Designing a minibinder against a Lactobacillaceae iron-sulfur cluster biosynthesis family protein

A tyrosine on a short helix is the landmark of this site on the target, an iron-sulfur cluster biosynthesis family protein from Lactobacillaceae. Nearby lie nonpolar strand residues and loops bearing aspartate, threonine and serine. All structures and outcomes here come from computation, not experiment.

Target sequence: MDIKITFDSEAAEILKNKKAANEAILLDLDDGVGMFSKVGQCSLDTSFRILLVEKDIDFKSDYSVEIDSNIDPIYIKASSDYIFTENITFRVRPNSQTLQMSSSAGLIDGTVNVEHIKKEEV

Starting binder, 67 residues: QGVFLPKIFERFRESEDREELFRLGRLFARQYMKYVREYGGDPEEREAIERFARDLEYIMRRLRALQ

A model of the two together, with the target as the first chain:
């Protein structure tokens, strides 16, 4: 894709503090597709998540689209590519460790959590 | 937030894939409910919420026709 994802300095710091060197960054819209989908569980809110996934897990079978970022490459599912038509910016919510996802057209998701995916959960 | 629902709807109108249409419809409905919970009390958002409700009605009609 020709767009770029940019984390501002606070958001980048949060990600760098949580991310291990052997983890990749996925930006997940839980639309019911893919190995990490939670659709049908107790969660009522479907939104974007940042997933930190060990590189030796074969996530690229589902998260096959790579987007450039100011940290590491970010992977998304092809089923969510229609969201990514403009550059994306992440900032930190005031007084929070929660991220906000925006484009030039406006706010996309005001509450984006960062989660680790363990190998035994795949 | 106001840009996420329009993008889902736009993709729904463009799609000819039955499975994708059902996925987009479910996603739209969940995101609409979230939007109303977060902004339903804001008078400035009333027109947008009503517009999205009409979009949801369109989605439900089209999906019912596919069953």
């Amino acid at each position: 894709m020709d767009i770029k994802i940019t984390f501002d300095s606070e958001a980048a710091e949060i990600l760098k503090n949580k991310k291990a060197a052997n983890e990749a960054i996925l930006l997940d819209l839980d639309d019911g597709v893919g190995m990490f989908s939670k659709v049908g569980q107790c969660s009522l809110d479907t939104s974007f998540r940042i997933l930190l996934v060990e590189k030796d897990i074969d996530f690229k079978s589902d998260y096959s689209v790579e987007i450039d970022s100011n940290i590491d490459p970010i992977y998304i599912k092809a089923s969510s590519d229609y969201i990514f038509t403009e550059n994306i910016t992440f900032r930190v919510r005031p007084n929070s460790q929660t991220l906000q996802m925006s484009s030039s057209a406006g706010l996309i998701d005001g509450t984006v959590n960062v989660e680790h995916i363990k190998k035994e959960e795949v | 937030q106001g840009v996420f629902l329009p993008k889902i709807f736009e993709r729904f109108r463009e799609s000819e894939d039955r499975e994708e249409l059902f996925r987009l419809g479910r996603l739209f409905a969940r995101q609409y409910m979230k939007y109303v919970r977060e902004y339903g009390g804001d008078p400035e958002e009333r027109e947008a919420i009503e517009r999205f409700a009409r979009d949801l009605e369109y989605i439900m009609r089209r999906l019912r026709a596919l069953q």

The binder meets the site with two helices. The first carries Val3, Phe4, Lys7 and Arg11, and the second Arg23, Leu24, Leu27, Arg30, Gln31, Lys34 and Arg37. Every swap is in the binder, and each variant is made from, and compared with, the best design so far.

1. What do Phe4→Tyr and Gln31→Thr do to binding? Prediction: they impair it. Tyr4 keeps the phenylalanine's packing against target Leu29, Phe48, Ile83 and Ile108, but brings a hydroxyl into nonpolar surroundings, a possible cost. Thr31 hydrogen-bonds to target Thr46, whose backbone Gln31 bonds to. Neither swap is kept.

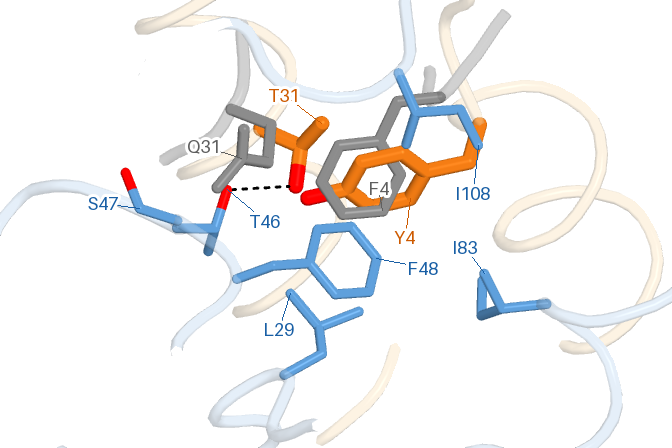
Phe4→Tyr and Gln31→Thr near target Leu29, Thr46, Phe48, Ile83 and Ile108, with old side chains gray, new ones orange and target residues blue. Here and below, any dashes link polar atoms that lie close in one sampled model; the text follows the consensus of the predictions, so the two can differ.

2. Do Gly2→Ala and Arg11→Trp give the target a stronger partner? Prediction: no, a far weaker one. Gly2, in the binder's opening loop, only grazes target Leu107, while Arg11 lies against target Tyr82. The variant has no reliable modelled pose, so its contacts cannot explain the drop.

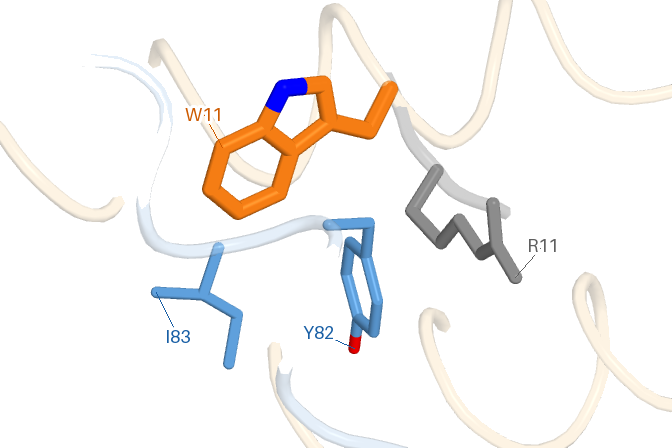
Arg11→Trp beside target Tyr82 and Ile83.

3. Is binding impaired by Tyr39→Gln? Prediction: yes, it is. Tyr39, on the second helix, brushes target Leu107. Gln39 makes no lasting contact, and binder Gln1 also stops packing on Leu107. A polar side chain may suit this nonpolar edge poorly.

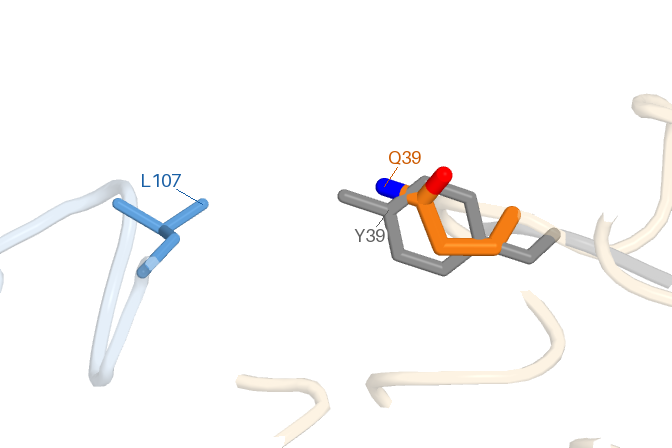
Tyr39→Gln near target Leu107.

4. Were the binder to carry Phe4→Tyr and Ile8→Leu, how would it fare? Prediction: far worse than the best design so far. Leu8 packs on target Tyr82, which Ile8 hardly reaches, but position 4 loses target Ile83. The added packing does not rescue the pair, and neither swap can be blamed separately here.

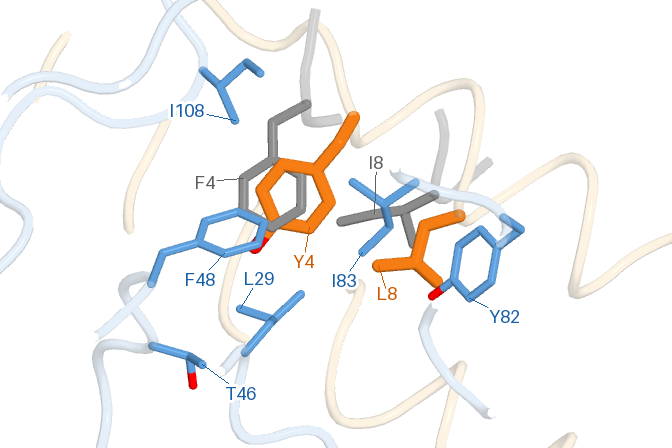
Phe4→Tyr and Ile8→Leu among target Leu29, Phe48, Tyr82, Ile83 and Ile108.

5. Does the variant with Ile8→Val and Arg23→Gln lose affinity? Prediction: yes, a great deal. Both swaps shorten a side chain, one at the fringe of target Tyr82 and the other resting on target Val33. No dependable pose emerges, leaving the cause open.

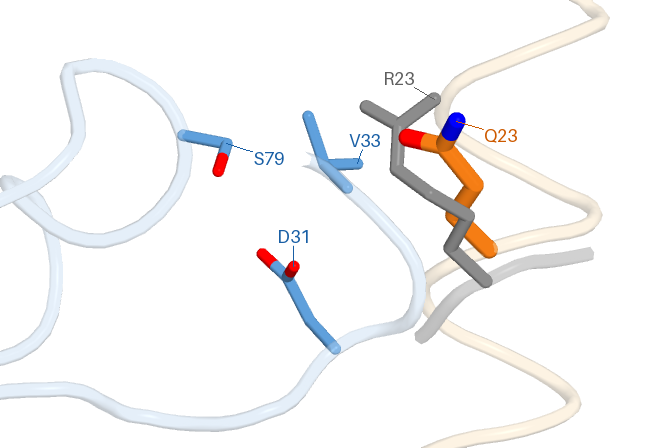
Arg23→Gln near target Asp31, Val33 and Ser79.

6. What do Gln1→Glu and Gln31→Asn do to binding? Prediction: they have little effect. Position 1 gives up its packing and backbone hydrogen bond with target Leu107. The shorter amide at 31 trades a hydrogen bond to the backbone of target Thr46 for one to target Ser47. The starting design remains the best so far.

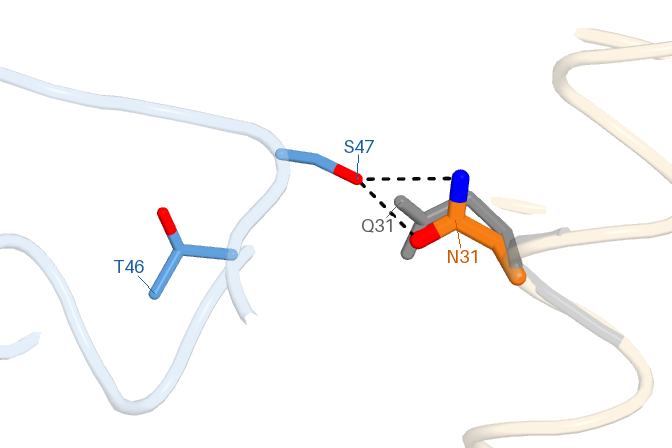
Gln31→Asn beside target Thr46 and Ser47.

7. Do Val3→Ser, Arg11→Tyr and Arg23→Met make a stronger partner? Prediction: no, a much weaker one. The original residues pack on the target, Val3 on Ala105, Gly106 and Ile108, Arg11 on Tyr82 and Arg23 on Val33. The swaps make position 3 polar and remove two positive charges, but without a trustworthy pose their effects cannot be traced.

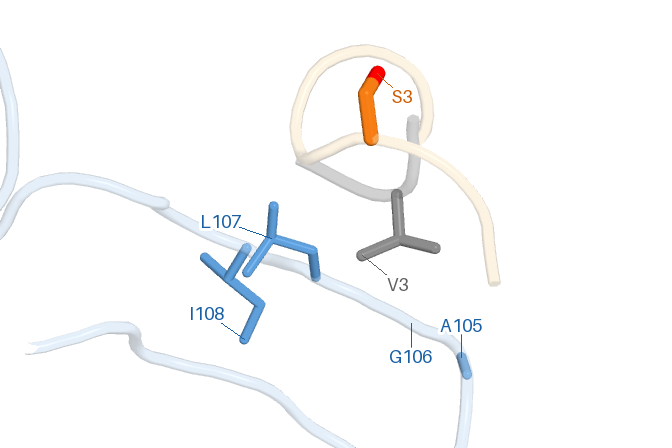
Val3→Ser near target Ala105, Gly106, Leu107 and Ile108, with the variant laid onto the earlier design's pose.

8. Is binding impaired by Gln1→Glu alone? Prediction: no, it is preserved. Glu1 only skims target Leu107, and the backbone hydrogen bond to that residue passes to binder Val3. This handover may explain the tolerance. With no gain, the swap is set aside.

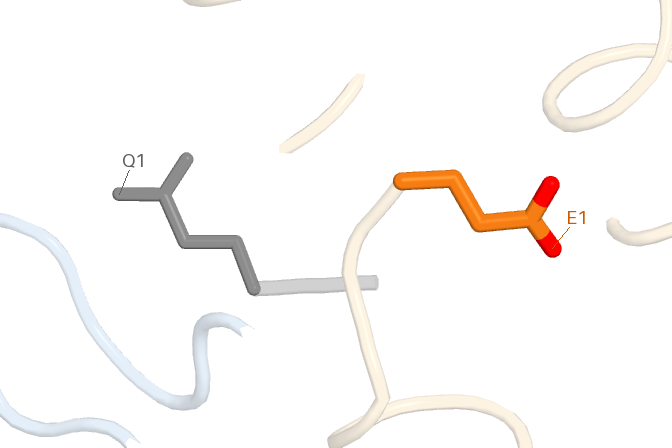
Gln1→Glu, with the old binder laid onto the new pose and no target residue close enough to be drawn.

9. Were the binder to carry only Phe4→Tyr, how would it fare? Prediction: far worse. The ring still packs on target Leu29, Phe48, Ile83 and Ile108, so the contacts do not explain the loss. The likely cost is fitting a hydroxyl into a greasy pocket, where it would shed water without gaining a hydrogen-bond partner.

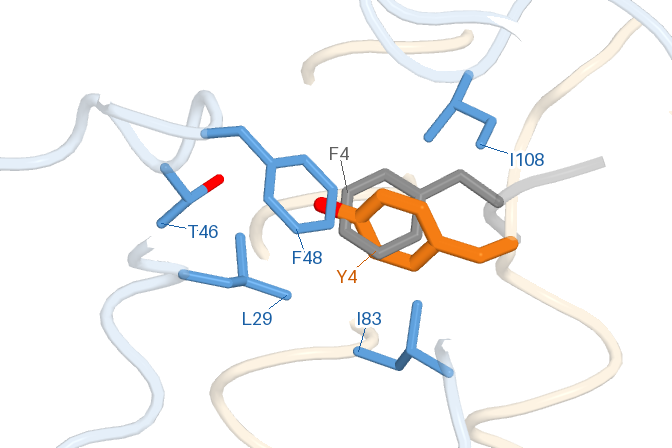
Phe4→Tyr among target Leu29, Thr46, Phe48, Ile83 and Ile108.

10. Does the variant with Lys7→Leu and Glu14→Gln lose affinity? Prediction: no, it gains affinity. Leu7 gives up the lysine's hydrogen bond to target Thr85 but still packs on target Ile83, plausibly a better match for an uncharged side chain. Position 14 has no lasting target contact either way, though its lost charge could matter. Binder Val3 gains a backbone hydrogen bond with target Leu107, and binder Lys34 a hydrogen bond to target Ser47. Both swaps are carried forward.

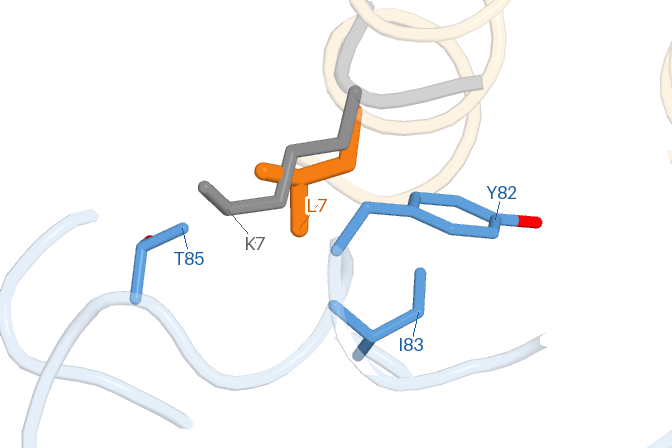
Lys7→Leu near target Tyr82, Ile83 and Thr85.

11. What do Val3→Asn, Arg11→Trp and Leu27→Thr do to binding? Prediction: they impair it severely. In the best design so far, Val3 lies along target residues 105 to 108, Arg11 packs on target Tyr82 and forms a salt bridge with target Asp81, and Leu27 packs on target Leu29 and Thr46. The variant finds no reliable pose, so no single swap can be singled out.

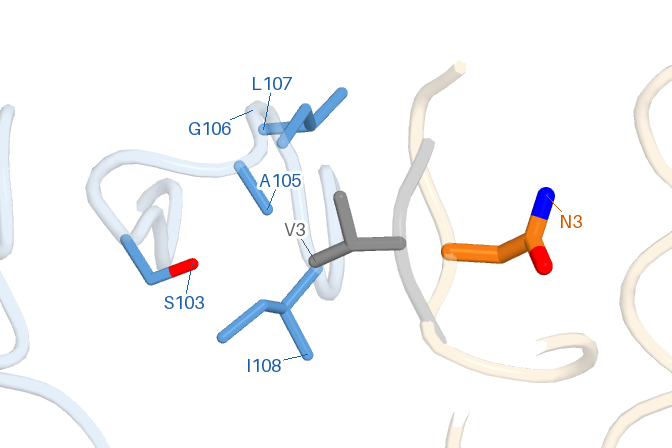
Val3→Asn beside target Ser103, Ala105, Gly106, Leu107 and Ile108.

12. Do Val3→Leu and Arg11→Lys give the target a stronger partner? Prediction: no, a far weaker one. Leu3 retains the valine's contacts. Lys11 still packs on target Tyr82 but loses the salt bridge to target Asp81. Arginine's reach and broad guanidinium group may matter beyond its charge, although the extra bulk at position 3 could also contribute.

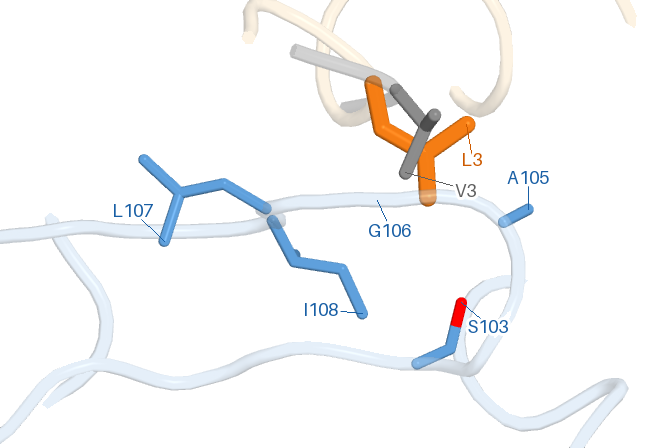
Val3→Leu beside target Ser103, Ala105, Gly106, Leu107 and Ile108.

13. Is binding impaired by Gln1→Leu, Val3→Asn and Arg30→Trp? Prediction: yes, heavily. Leu1 gains backbone hydrogen bonds with target Leu107 and Ile108. Asn3 bonds to the backbone of target Ala105 and Leu107 but no longer packs on Ile108. Trp30 packs on target Thr46, which Arg30 only grazes, and binder Arg11 loses its bridge to target Asp81. The new hydrogen bonds apparently cannot repay these losses.

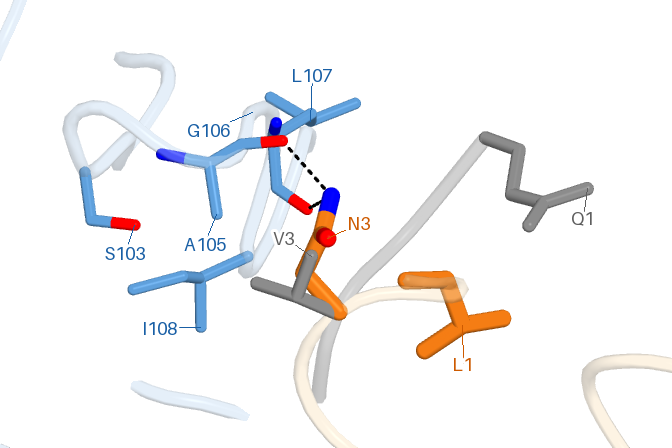
Val3→Asn and Gln1→Leu along target Ala105, Gly106, Leu107 and Ile108.

14. Were the binder to carry Arg11→His and Arg30→Lys, how would it fare? Prediction: much worse. His11 keeps the packing on target Tyr82 but, being shorter and mostly uncharged, lacks the salt bridge to target Asp81. Lys30 makes only glancing contact with the target loop around Thr46, much like Arg30. Binder Val3 also loses its backbone bond to target Leu107. The missing bridge is a plausible cause, though it is not isolated.

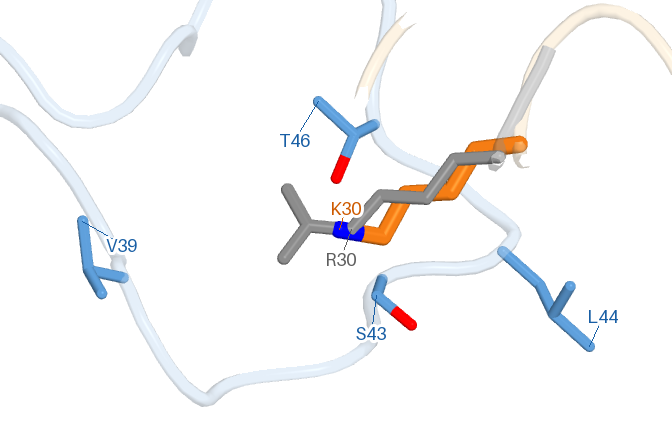
Arg30→Lys near target Val39, Ser43, Leu44 and Thr46.

15. Does the Phe4→Leu variant lose affinity? Prediction: no, it gains affinity. Leu4 packs on target Leu29, Phe48 and Ile83 while releasing target Ile108. Binder Val3 now packs on target Leu107 instead of hydrogen-bonding to its backbone. Taken with the tyrosine results, this suggests that the pocket prefers a compact, wholly nonpolar side chain. The swap is carried forward.

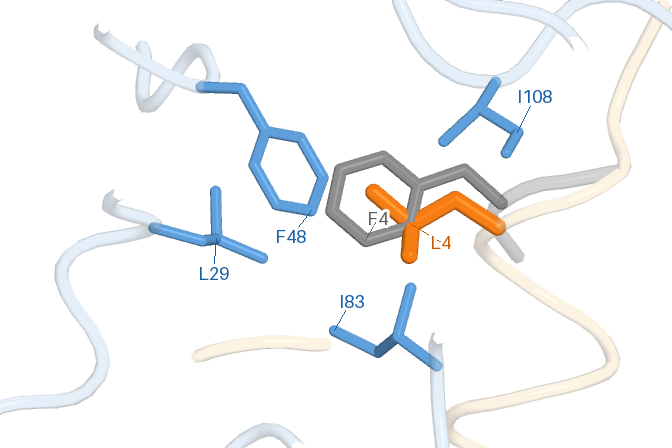
Phe4→Leu among target Leu29, Phe48, Ile83 and Ile108.

16. What do Pro6→Asn, Arg30→Lys and Gln31→Asn do to binding? Prediction: they improve it. Position 6 has no lasting target contact before or after. Where Arg30 packs on target Val39, Lys30 forms a salt bridge with target Asp30, hydrogen-bonds to the backbone of target Asp30 and Thr46, and packs on target Leu44. Asn31 again switches from target Thr46 to Ser47. Binder Leu27 gains packing on target Asp31 and binder Lys34 bonds to the backbone of target Asp45, while Leu4 leaves target Phe48 and Ile83. The richer polar network may outweigh that lost packing, and all three swaps are kept.

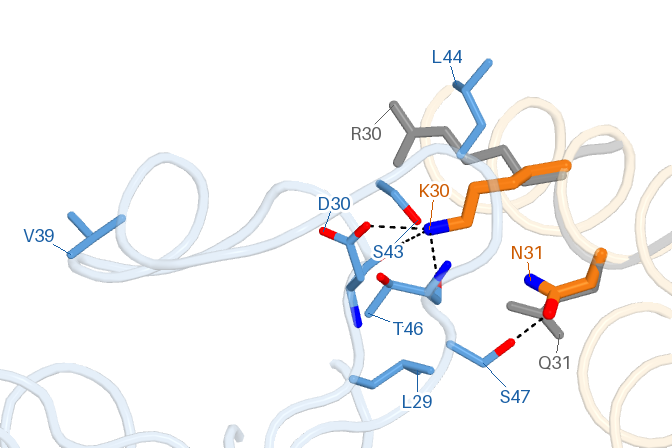
Arg30→Lys and Gln31→Asn near target Asp30, Val39, Leu44, Thr46 and Ser47.

17. Does Tyr39→Ile make a stronger partner? Prediction: no, a roughly equivalent one. The light touch on target Leu107 disappears, as it does with glutamine, so that contact alone cannot explain the differing outcomes. Nonpolar character may matter here, though the two swaps are made in different designs. Tyr39 stays.

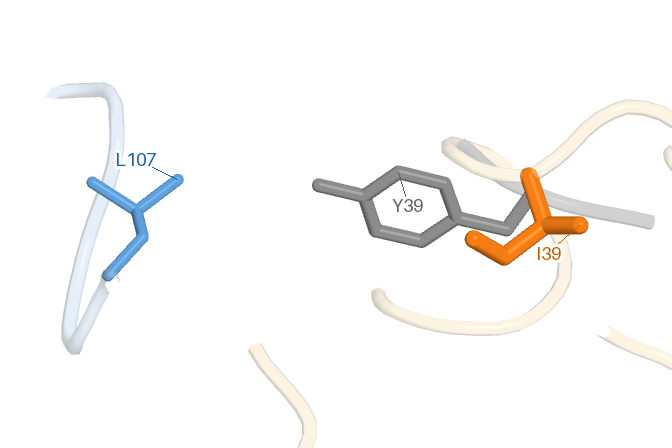
Tyr39→Ile near target Leu107.

18. Is binding impaired by Lys30→Arg? Prediction: yes, it is. Arg30 keeps the hydrogen bond to the backbone of target Asp30 but loses the salt bridge, the bond to target Thr46 and the packing on target Leu44. Binder Lys34 also stops packing on target Asp45. This lone swap supports lysine in the present design, perhaps because its compact charged tip fits better between the target's loops.

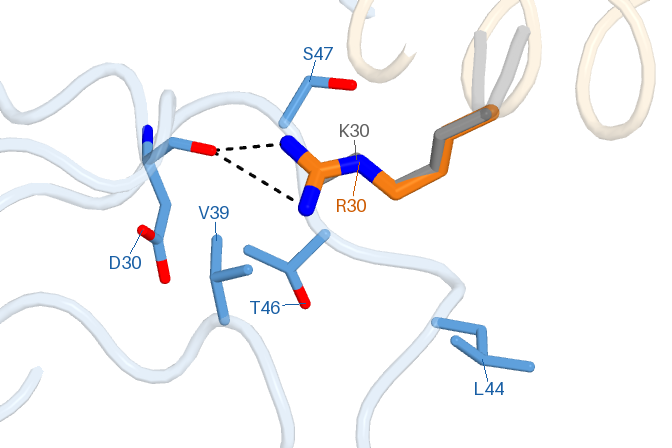
Lys30→Arg near target Asp30, Val39, Leu44, Thr46 and Ser47.

The best design overall is variant 16, which carries Phe4→Leu, Pro6→Asn, Lys7→Leu, Glu14→Gln, Arg30→Lys and Gln31→Asn. It is predicted to bind far better than the starting design, and its interface is modelled with confidence.

Final binder: QGVLLNLIFERFRQSEDREELFRLGRLFAKNYMKYVREYGGDPEEREAIERFARDLEYIMRRLRALQ

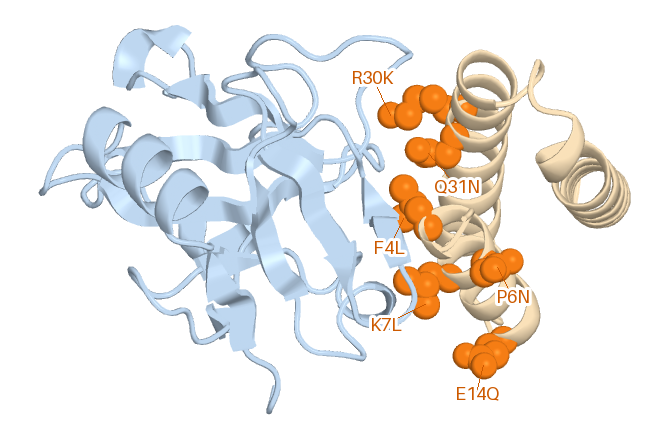
The whole final complex, with the target pale blue, the binder pale orange and the side chains that differ from the start as orange spheres.

On the binder's first helix, the predictions favor modest nonpolar side chains: Val3 along target residues 105 to 108, Leu4 against target Ile108 and Leu7 against target Ile83. They also favor Arg11, which packs on target Tyr82 and pairs with target Asp81. Every variant replacing Val3 or Arg11 fares far worse, though neither is ever swapped alone.

On the second helix, Arg23, Leu24 and Leu27 supply packing against target Val33, Tyr82 and Leu29, respectively. Beyond them, the predictions favor positive charges and hydrogen-bond donors: Lys30 for target Asp30 and Thr46, Asn31 for target Ser47, and Lys34 for target Asp45, Ser47 and Asp109. They argue against tyrosine at binder position 4, glutamine at 39 and, in the final design, arginine at 30. They also caution against treating arginine and lysine as interchangeable, or assuming that more hydrogen bonds make a better partner.